# Reading a nanobody interface with a rhodanese-like protein

Our starting design is a 125-residue nanobody set against a rhodanese-like domain-containing protein from a Saprospiraceae bacterium.

Target sequence: MDSTCVIPRWQLLKQDLINLDADAFLQAVEQHKNAVLLDVRTKQEFDSGSLPGAKHLNYFSYSFLDELEQLDRSRTYFLFCRTGRRSVRAGILMKNWGFQKLVHLDGGLTALPKSLADL

Starting nanobody: QVQLVESGGGVVQPGRSLRLSCAASGSTDSIDAMGWYRQAPGKQRELVASIPLEDGSTNYADSVKGRFTISRDNSKNTMYLQMNSLKPEDTAVYYCYAIVFDDEDIYDVQRNNYWGQGTQVTVSS

Predicted complex (target, then binder):
Amino acid sequence: MDSTCVIPRWQLLKQDLINLDADAFLQAVEQHKNAVLLDVRTKQEFDSGSLPGAKHLNYFSYSFLDELEQLDRSRTYFLFCRTGRRSVRAGILMKNWGFQKLVHLDGGLTALPKSLADL
Amino acid sequence: QVQLVESGGGVVQPGRSLRLSCAASGSTDSIDAMGWYRQAPGKQRELVASIPLEDGSTNYADSVKGRFTISRDNSKNTMYLQMNSLKPEDTAVYYCYAIVFDDEDIYDVQRNNYWGQGTQVTVSS
């Protein structure tokens, strides 16, 4: 990269994940019947609306790592939060813990059309 | 390493207010979120409120919504809990906590919890 810019650390971490844009992410979710759609936002954010069928796991909960440890690591996980910052960090943690089938929504819910984000 | 120091606890009558403070020191640039948990005798530690430092929204336990307000002072790495309309069931030790994400090694990232030593809040009639 020839230009001088400051890239937030979490966006560098994102490069270690499989990232899909909004259209590709939603299409991949439809194609994977046994996948877990994982919303890592706060409970208040989740209660105000999420993607249909999403499982909630608050990244900021003190028990977050204990809850991750209970998940089936053989399943496919589609990860998202509001902008991607929390879900990238969750994804890297899960990858380091042996989850092998992880897909991240690039840009988070803010990358979706508003009508979809309000479901 | 992060160190957390709580202050502001005490004994108050029902209906009164207290303001708790939590000062963070050490490697504070790595803090993702801060918050308060409380533990009454014989009960499990429970979430009271949390505040993300960048992304997300404040979160409150249902039992304190509308009465408690969490806030922070960016310039001093200090978090506050304003507790209004206190009830006897709010009696507990209140713990400040912080969540830290350490990504110095991308192949061994760490997400750690840090706790203060707690401050007693007693609401007695």

Structures and binding changes alike come from a model's assessment of each variant, and none is measured. Numbering is sequential along each chain, not by an antibody scheme.

The nanobody's A33 (CDR1), P52 (CDR2) and I99 (CDR3) gather around the target's loop residue F60, while its Y37, N113 and W115 meet the target's Y62. In CDR3, F101 lies against the target's helical L13, R89 and L93, and R111 reaches the target's Y59, F64 and L65. The nanobody's acidic D32, E54, D55 and D103 pair with target arginines.

Each step mutates the parent sequence, meaning the best design so far.

## Step 1

Would A33L, N59K, F101Q and D103W be a gain or a loss for binding?

Prediction: A large loss.

The model cannot place this variant reliably. Glutamine removes the ring that lay against the target's L13, R89 and L93, and tryptophan cannot keep the salt bridge to its R9. Either could be costly. The parent stays.

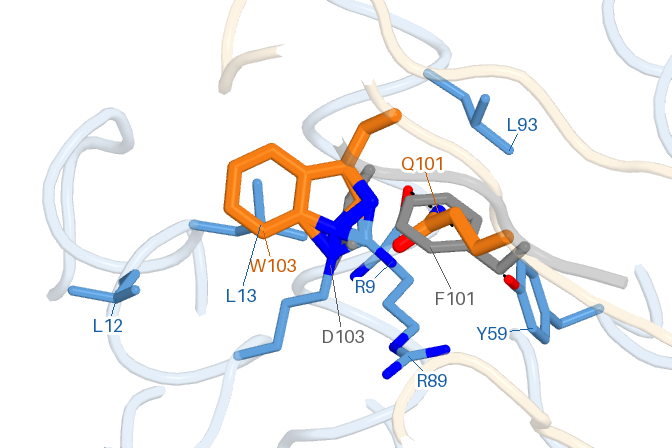
F101Q and D103W near target R9, L13, R89 and L93, with old side chains gray, new ones orange and target residues blue. Here and below, any dashes link polar atoms that lie close in one sampled model; the text counts only contacts that most of the models share.

## Step 2

Would the D29S, D32E, A33L, I106L variant be preferred over the parent?

Prediction: Yes, it binds better.

The longer E32 keeps the links to the target's Y59 and R89 and adds packing against Y59 and F60, though the R85 salt bridge goes. L33 still meets target F60, and L106 extends its reach from L13 to R9 and L12. S29 makes no lasting contact. Broader nonpolar contact may explain the gain, and all four mutations carry forward.

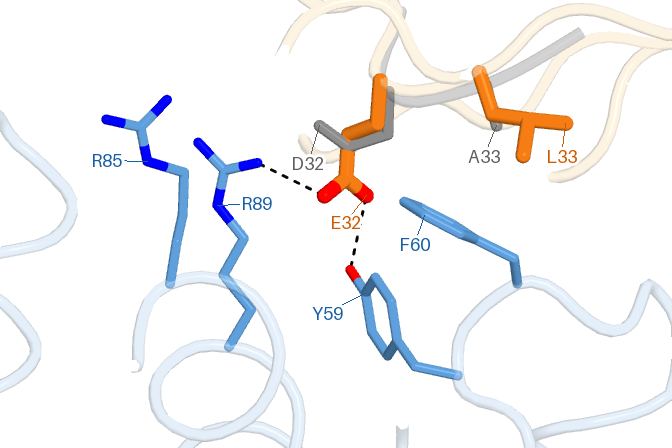
D32E and A33L beside target Y59, F60, R85 and R89.

## Step 3

Do P52I, L53I, V109P and N112Y favour or disfavour binding?

Prediction: They favour it.

The contacts do not explain why. I52 still touches the target's F60, P109 still touches its L13 and I92, and positions 53 and 112 stay clear. The nanobody's D55 even loses its salt bridge to target R86. Proline might stiffen CDR3 helpfully. This becomes the parent.

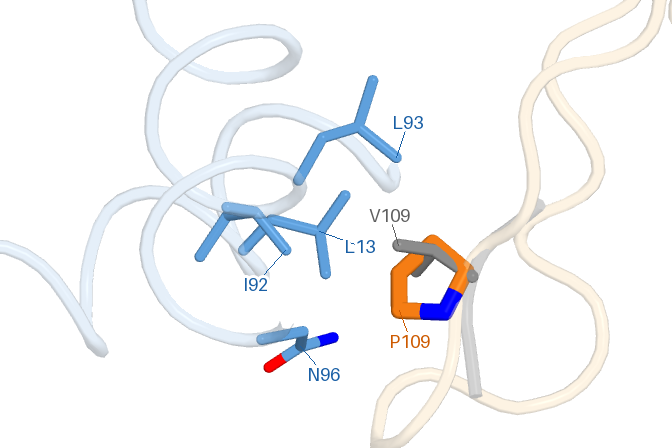
V109P near target L13, I92, L93 and N96.

## Step 4

Is the L33E, E54L, Y97M, E104D variant going to bind worse?

Prediction: Yes, much worse.

No dependable arrangement emerges. L33E puts a charge where leucine met the target's F60, E54L removes the acid paired with its R85, and Y97M removes a ring that met its Y62. Any could contribute.

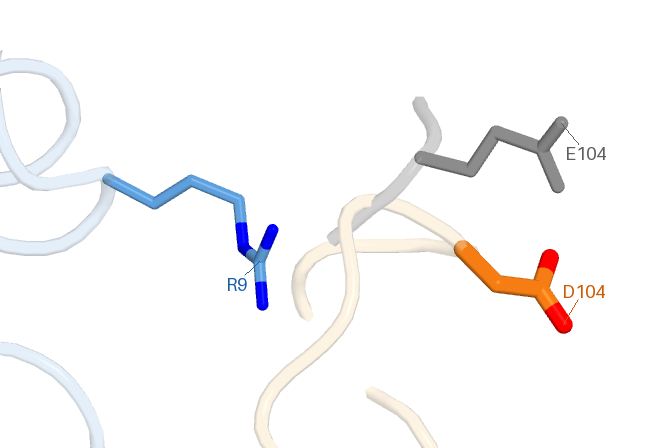
E104D beside target R9.

## Step 5

Up, down, or flat: binding after T58N, F101A, D108Q and R111F?

Prediction: Sharply down.

The placement is uncertain, but positions 58 and 108 only grazed the target, so suspicion falls on the others. Alanine cannot fill the space F101 occupied, and phenylalanine lacks the groups R111 uses to hydrogen-bond with the target backbone at Y59 and S61.

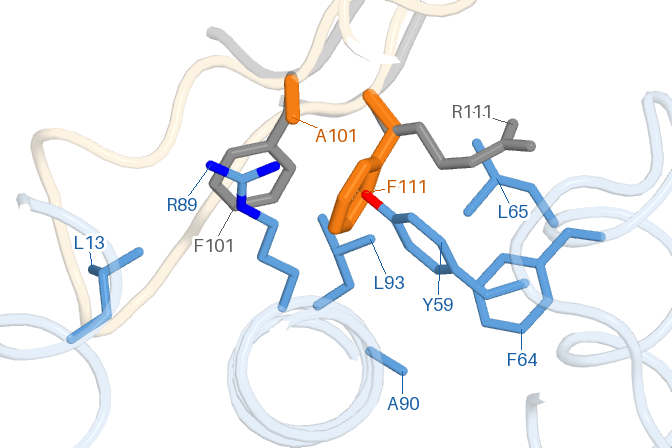
R111F and F101A, laid onto the earlier pose, near target L13, Y59, F64, L65, R89 and L93.

## Step 6

Would L33F, N59H, F101Y and L106M be a gain or a loss?

Prediction: Neither one.

F33 and M106 keep their predecessors' partners, and H59 rests against the target's Q44. Y101 preserves the ring's contacts and adds a hydrogen bond to the backbone of target R89, while the nanobody's E104 loses its bond to R9. These similar side chains seem tolerated together, but the parent stays.

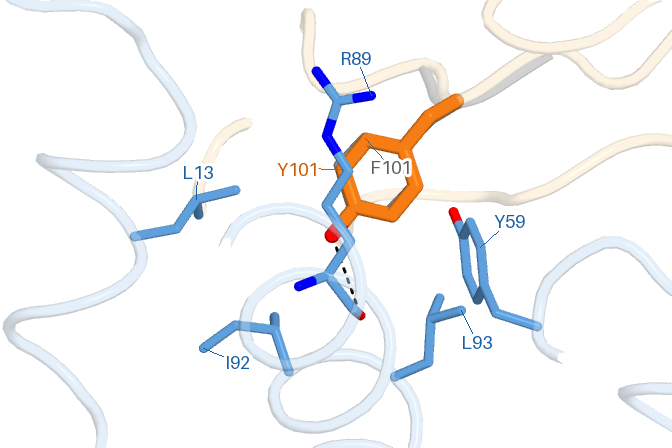
F101Y among target L13, Y59, R89, I92 and L93.

## Step 7

Would the E32D, N59K, F101T, R111S variant be preferred over the parent?

Prediction: No, the parent binds far better.

The nanobody shifts. S111 makes no steady contact, T101 keeps only the target's R89, and D32 lets go of its Y59 and pairs with R85. Aspartate served at position 32 in the starting design, so the two shrunken CDR3 side chains are likelier causes.

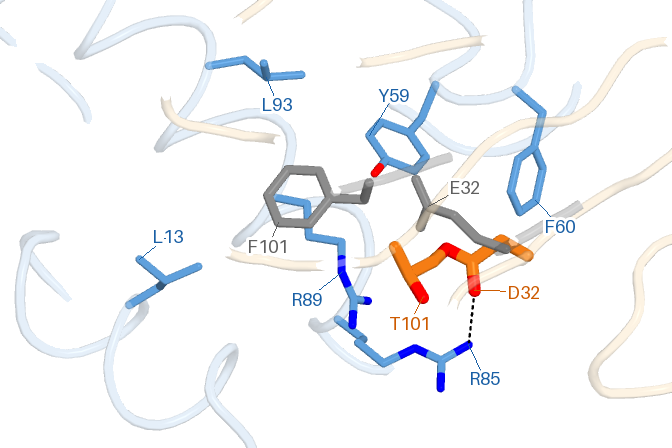
E32D and F101T near target L13, Y59, F60, R85, R89 and L93.

## Step 8

Do Y97S, D103S, E104N and D108Q favour or disfavour binding?

Prediction: They disfavour it.

S97 no longer reaches the target's Y62. S103 keeps a backbone hydrogen bond to target R9 but loses the salt bridge, N104 only brushes R9, and the nanobody's L106 slips off R9 and L12. The interface appears to loosen at both sites.

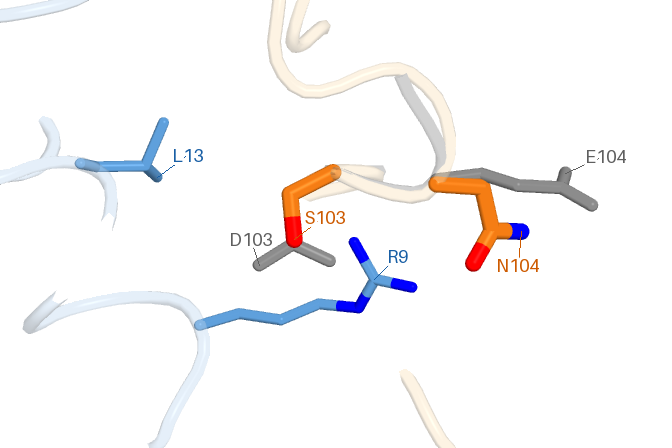
D103S and E104N near target R9 and L13.

## Step 9

Is the L33D, N59K, P109A, R111Y variant going to bind worse?

Prediction: Yes, by a wide margin.

The model finds no trustworthy fit. An acid again replaces the leucine beside the target's F60, plausibly a poor match for that nonpolar ring. Positions 109 and 111 also held contacts, so the blame cannot be assigned.

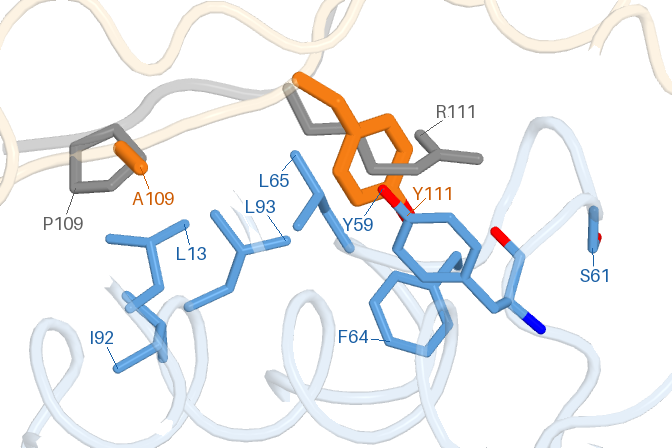
R111Y and P109A, laid onto the earlier pose, near target Y59, F64, L65, I92 and L93.

## Step 10

Up, down, or flat: binding after D55V, Y97I, L106V and P109T?

Prediction: Far down.

V55 forfeits the salt bridge to the target's R82, and I97 hardly reaches its Y62. V106 leaves target R9 and L12 for D16 and I92, and both it and T109 hydrogen-bond to target N96. These new bonds apparently fail to repay the losses.

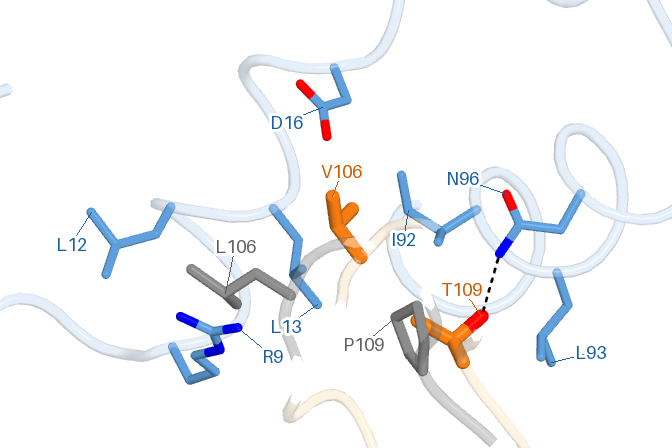
L106V and P109T near target R9, L12, L13, D16, I92 and N96.

## Step 11

Would I99P, V100A, Q110K and R111Y be a gain or a loss?

Prediction: A heavy loss.

Y111 only skims the target's L65, giving up arginine's backbone hydrogen bonds and broad packing. P99 draws away from target F60, and the nanobody's E54 loses its salt bridge to R85. A100 and K110 make no steady contact, though they could alter the loop's shape.

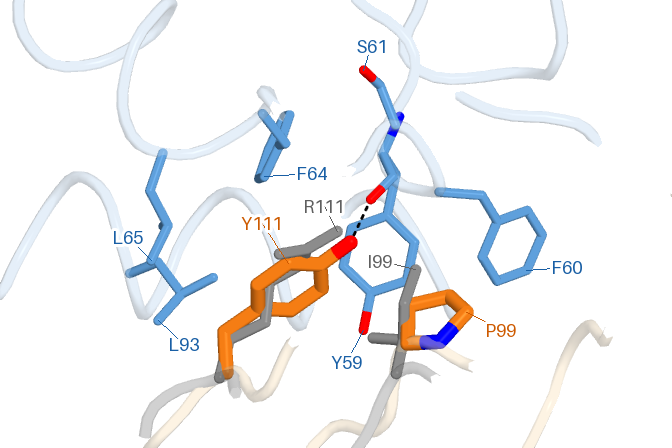
R111Y and I99P near target Y59, F60, F64, L65 and L93.

## Step 12

Would the E32Q, E54L, D103A, D108R variant be preferred over the parent?

Prediction: No, the parent binds much better.

Q32, L54 and A103 still touch the target's R89, R85 and R9 respectively, but none can form a salt bridge. R108 has no lasting partner. With much of the packing intact, lost charge pairing is the natural inference.

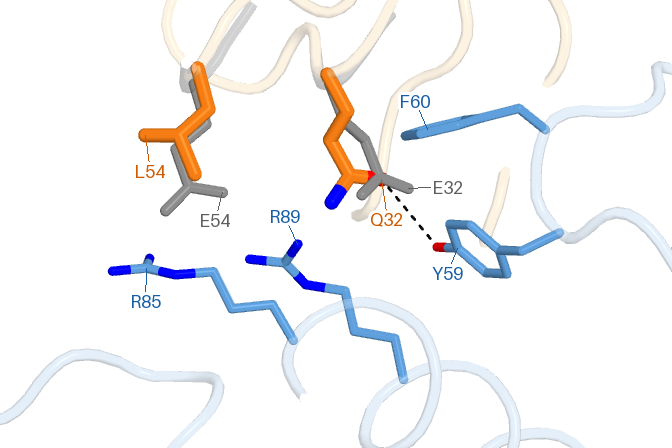
E32Q and E54L beside target Y59, F60, R85 and R89.

## Step 13

Do I99P, E104R, D108E and R111Y favour or disfavour binding?

Prediction: They do neither.

Here Y111 lies against the target's Y59, F64, L65 and L93 and bonds to the Y59 backbone. P99 keeps target F60, and R104 keeps the backbone bond to R9. Compare step 11: I99P and R111Y appear in both, so their effect seems to depend on the accompanying mutations. The parent stays.

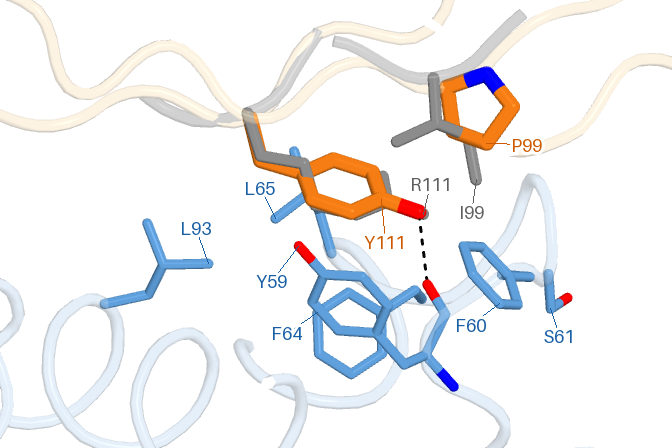
R111Y and I99P beside target Y59, F60, S61, F64, L65 and L93.

## Step 14

Is the L33P, D55S, F101W, Y107V variant going to bind worse?

Prediction: Yes, far worse.

The docking is too uncertain to read. Tryptophan may be too bulky between the target's L13, R89 and L93, proline may distort CDR1, and serine removes the charge paired with target R82.

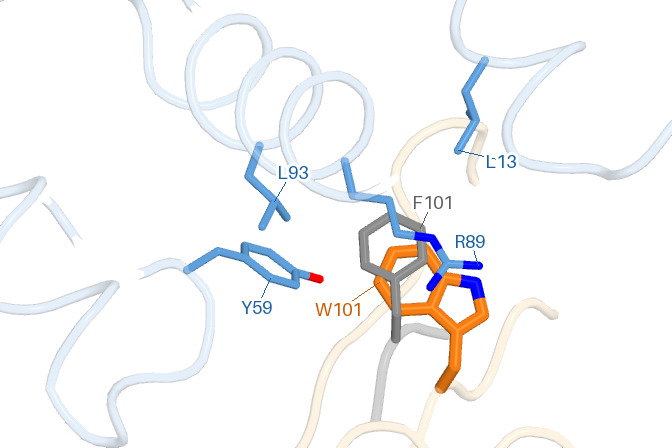
F101W, laid onto the earlier pose, near target L13, Y59, R89 and L93.

## Step 15

Up, down, or flat: binding after E32N, Y97L, F101L and N113D?

Prediction: Steeply down.

Again the model settles on no reliable complex. N32 cannot form a salt bridge with the target's R89, L101 lacks a ring, and positions 97 and 113 both held its Y62. Disturbing so many contacts together is probably too much.

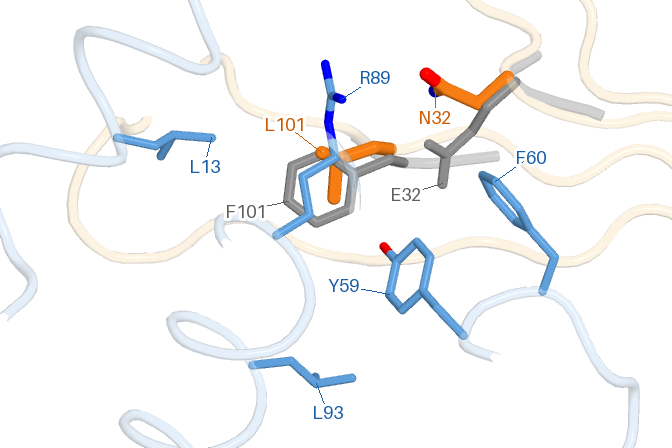
E32N and F101L near target L13, Y59, F60, R89 and L93.

## Step 16

Would E32V, L106M, Y107F and R111K be a gain or a loss?

Prediction: A large loss.

The nanobody binds in a different orientation. K111 loses contact, and F107 takes over its place against the target's Y59, F64, L65 and L93. V32 keeps only target F60, and M106 leaves R9, L12 and L13. Positive charge alone seems insufficient at position 111.

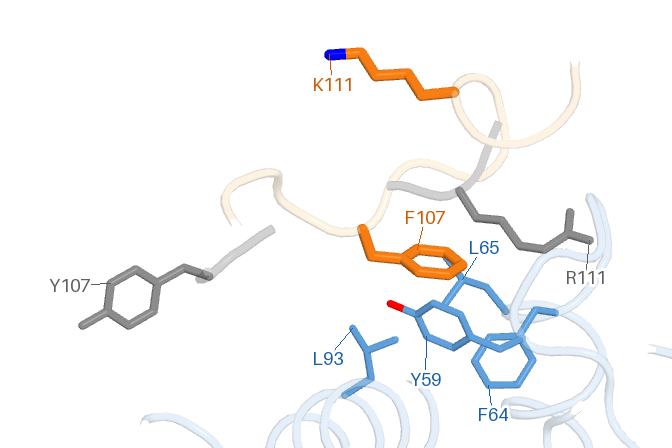
R111K and Y107F, with the old binder laid onto the new pose, near target Y59, F64, L65 and L93.

## Step 17

Would the I99P, E104R, D108K, Q110K variant be preferred over the parent?

Prediction: Yes, it binds better.

All four new side chains only brush the target, so their contacts do not explain the gain. Elsewhere, the nanobody's T58 gains a hydrogen bond to target Q44 and its Y97 gains one to the F60 backbone, while R111 keeps its backbone bonds but loses packing against Y59 and F64. The effect may be indirect. These mutations carry forward.

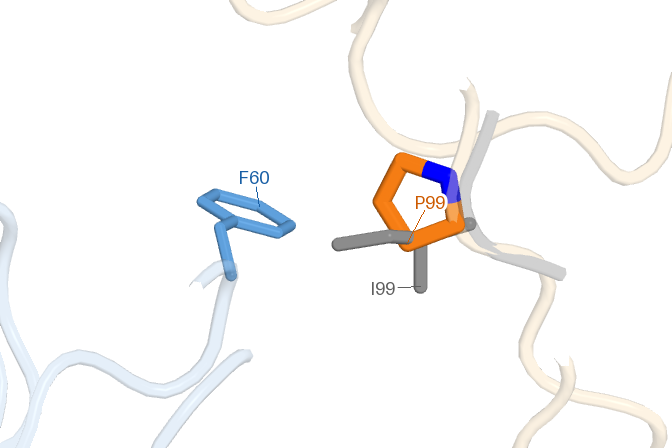
I99P beside target F60.

## What this target wants

The best design combines the mutations of steps 2, 3 and 17, and is predicted to bind far better than the start, with a confidently modelled interface.

Final nanobody: QVQLVESGGGVVQPGRSLRLSCAASGSTSSIELMGWYRQAPGKQRELVASIIIEDGSTNYADSVKGRFTISRDNSKNTMYLQMNSLKPEDTAVYYCYAPVFDDRDLYKPKRYNYWGQGTQVTVSS

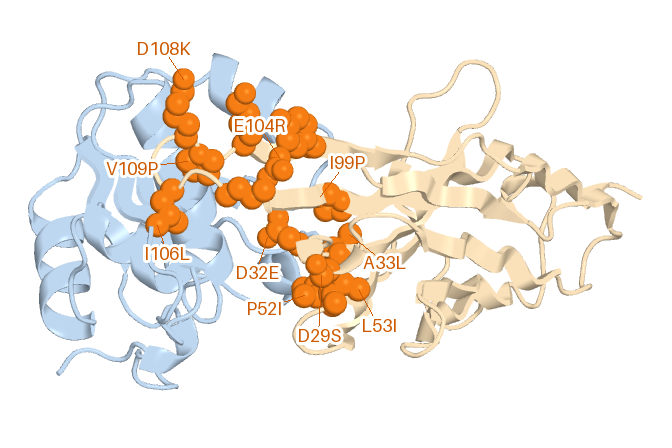
The final complex, with the target pale blue, the nanobody pale orange and side chains that differ from the start as orange spheres.

Because mutations always come in groups, these preferences are inferences. The predictions favor nonpolar side chains at nanobody positions 33 and 52 around the target's F60, and Y97, supported by Y37, N113 and W115, against its Y62. They favor phenylalanine or tyrosine at 101 between target L13, R89 and L93, with L106 and P109 covering the nearby helical surface. Position 111 does best as arginine, bonding to the target backbone at Y59 and S61, while tyrosine serves in only one setting.

They also favor acids at nanobody positions 32, 54, 55 and 103, facing the target's R89, R85, R82 and R9. The more peripheral 104, 108 and 110 accept positive charge. The changes to avoid are removing those paired acids, putting an acid or proline at 33, replacing Y97 with a nonaromatic residue, and shrinking 101 or enlarging it to tryptophan.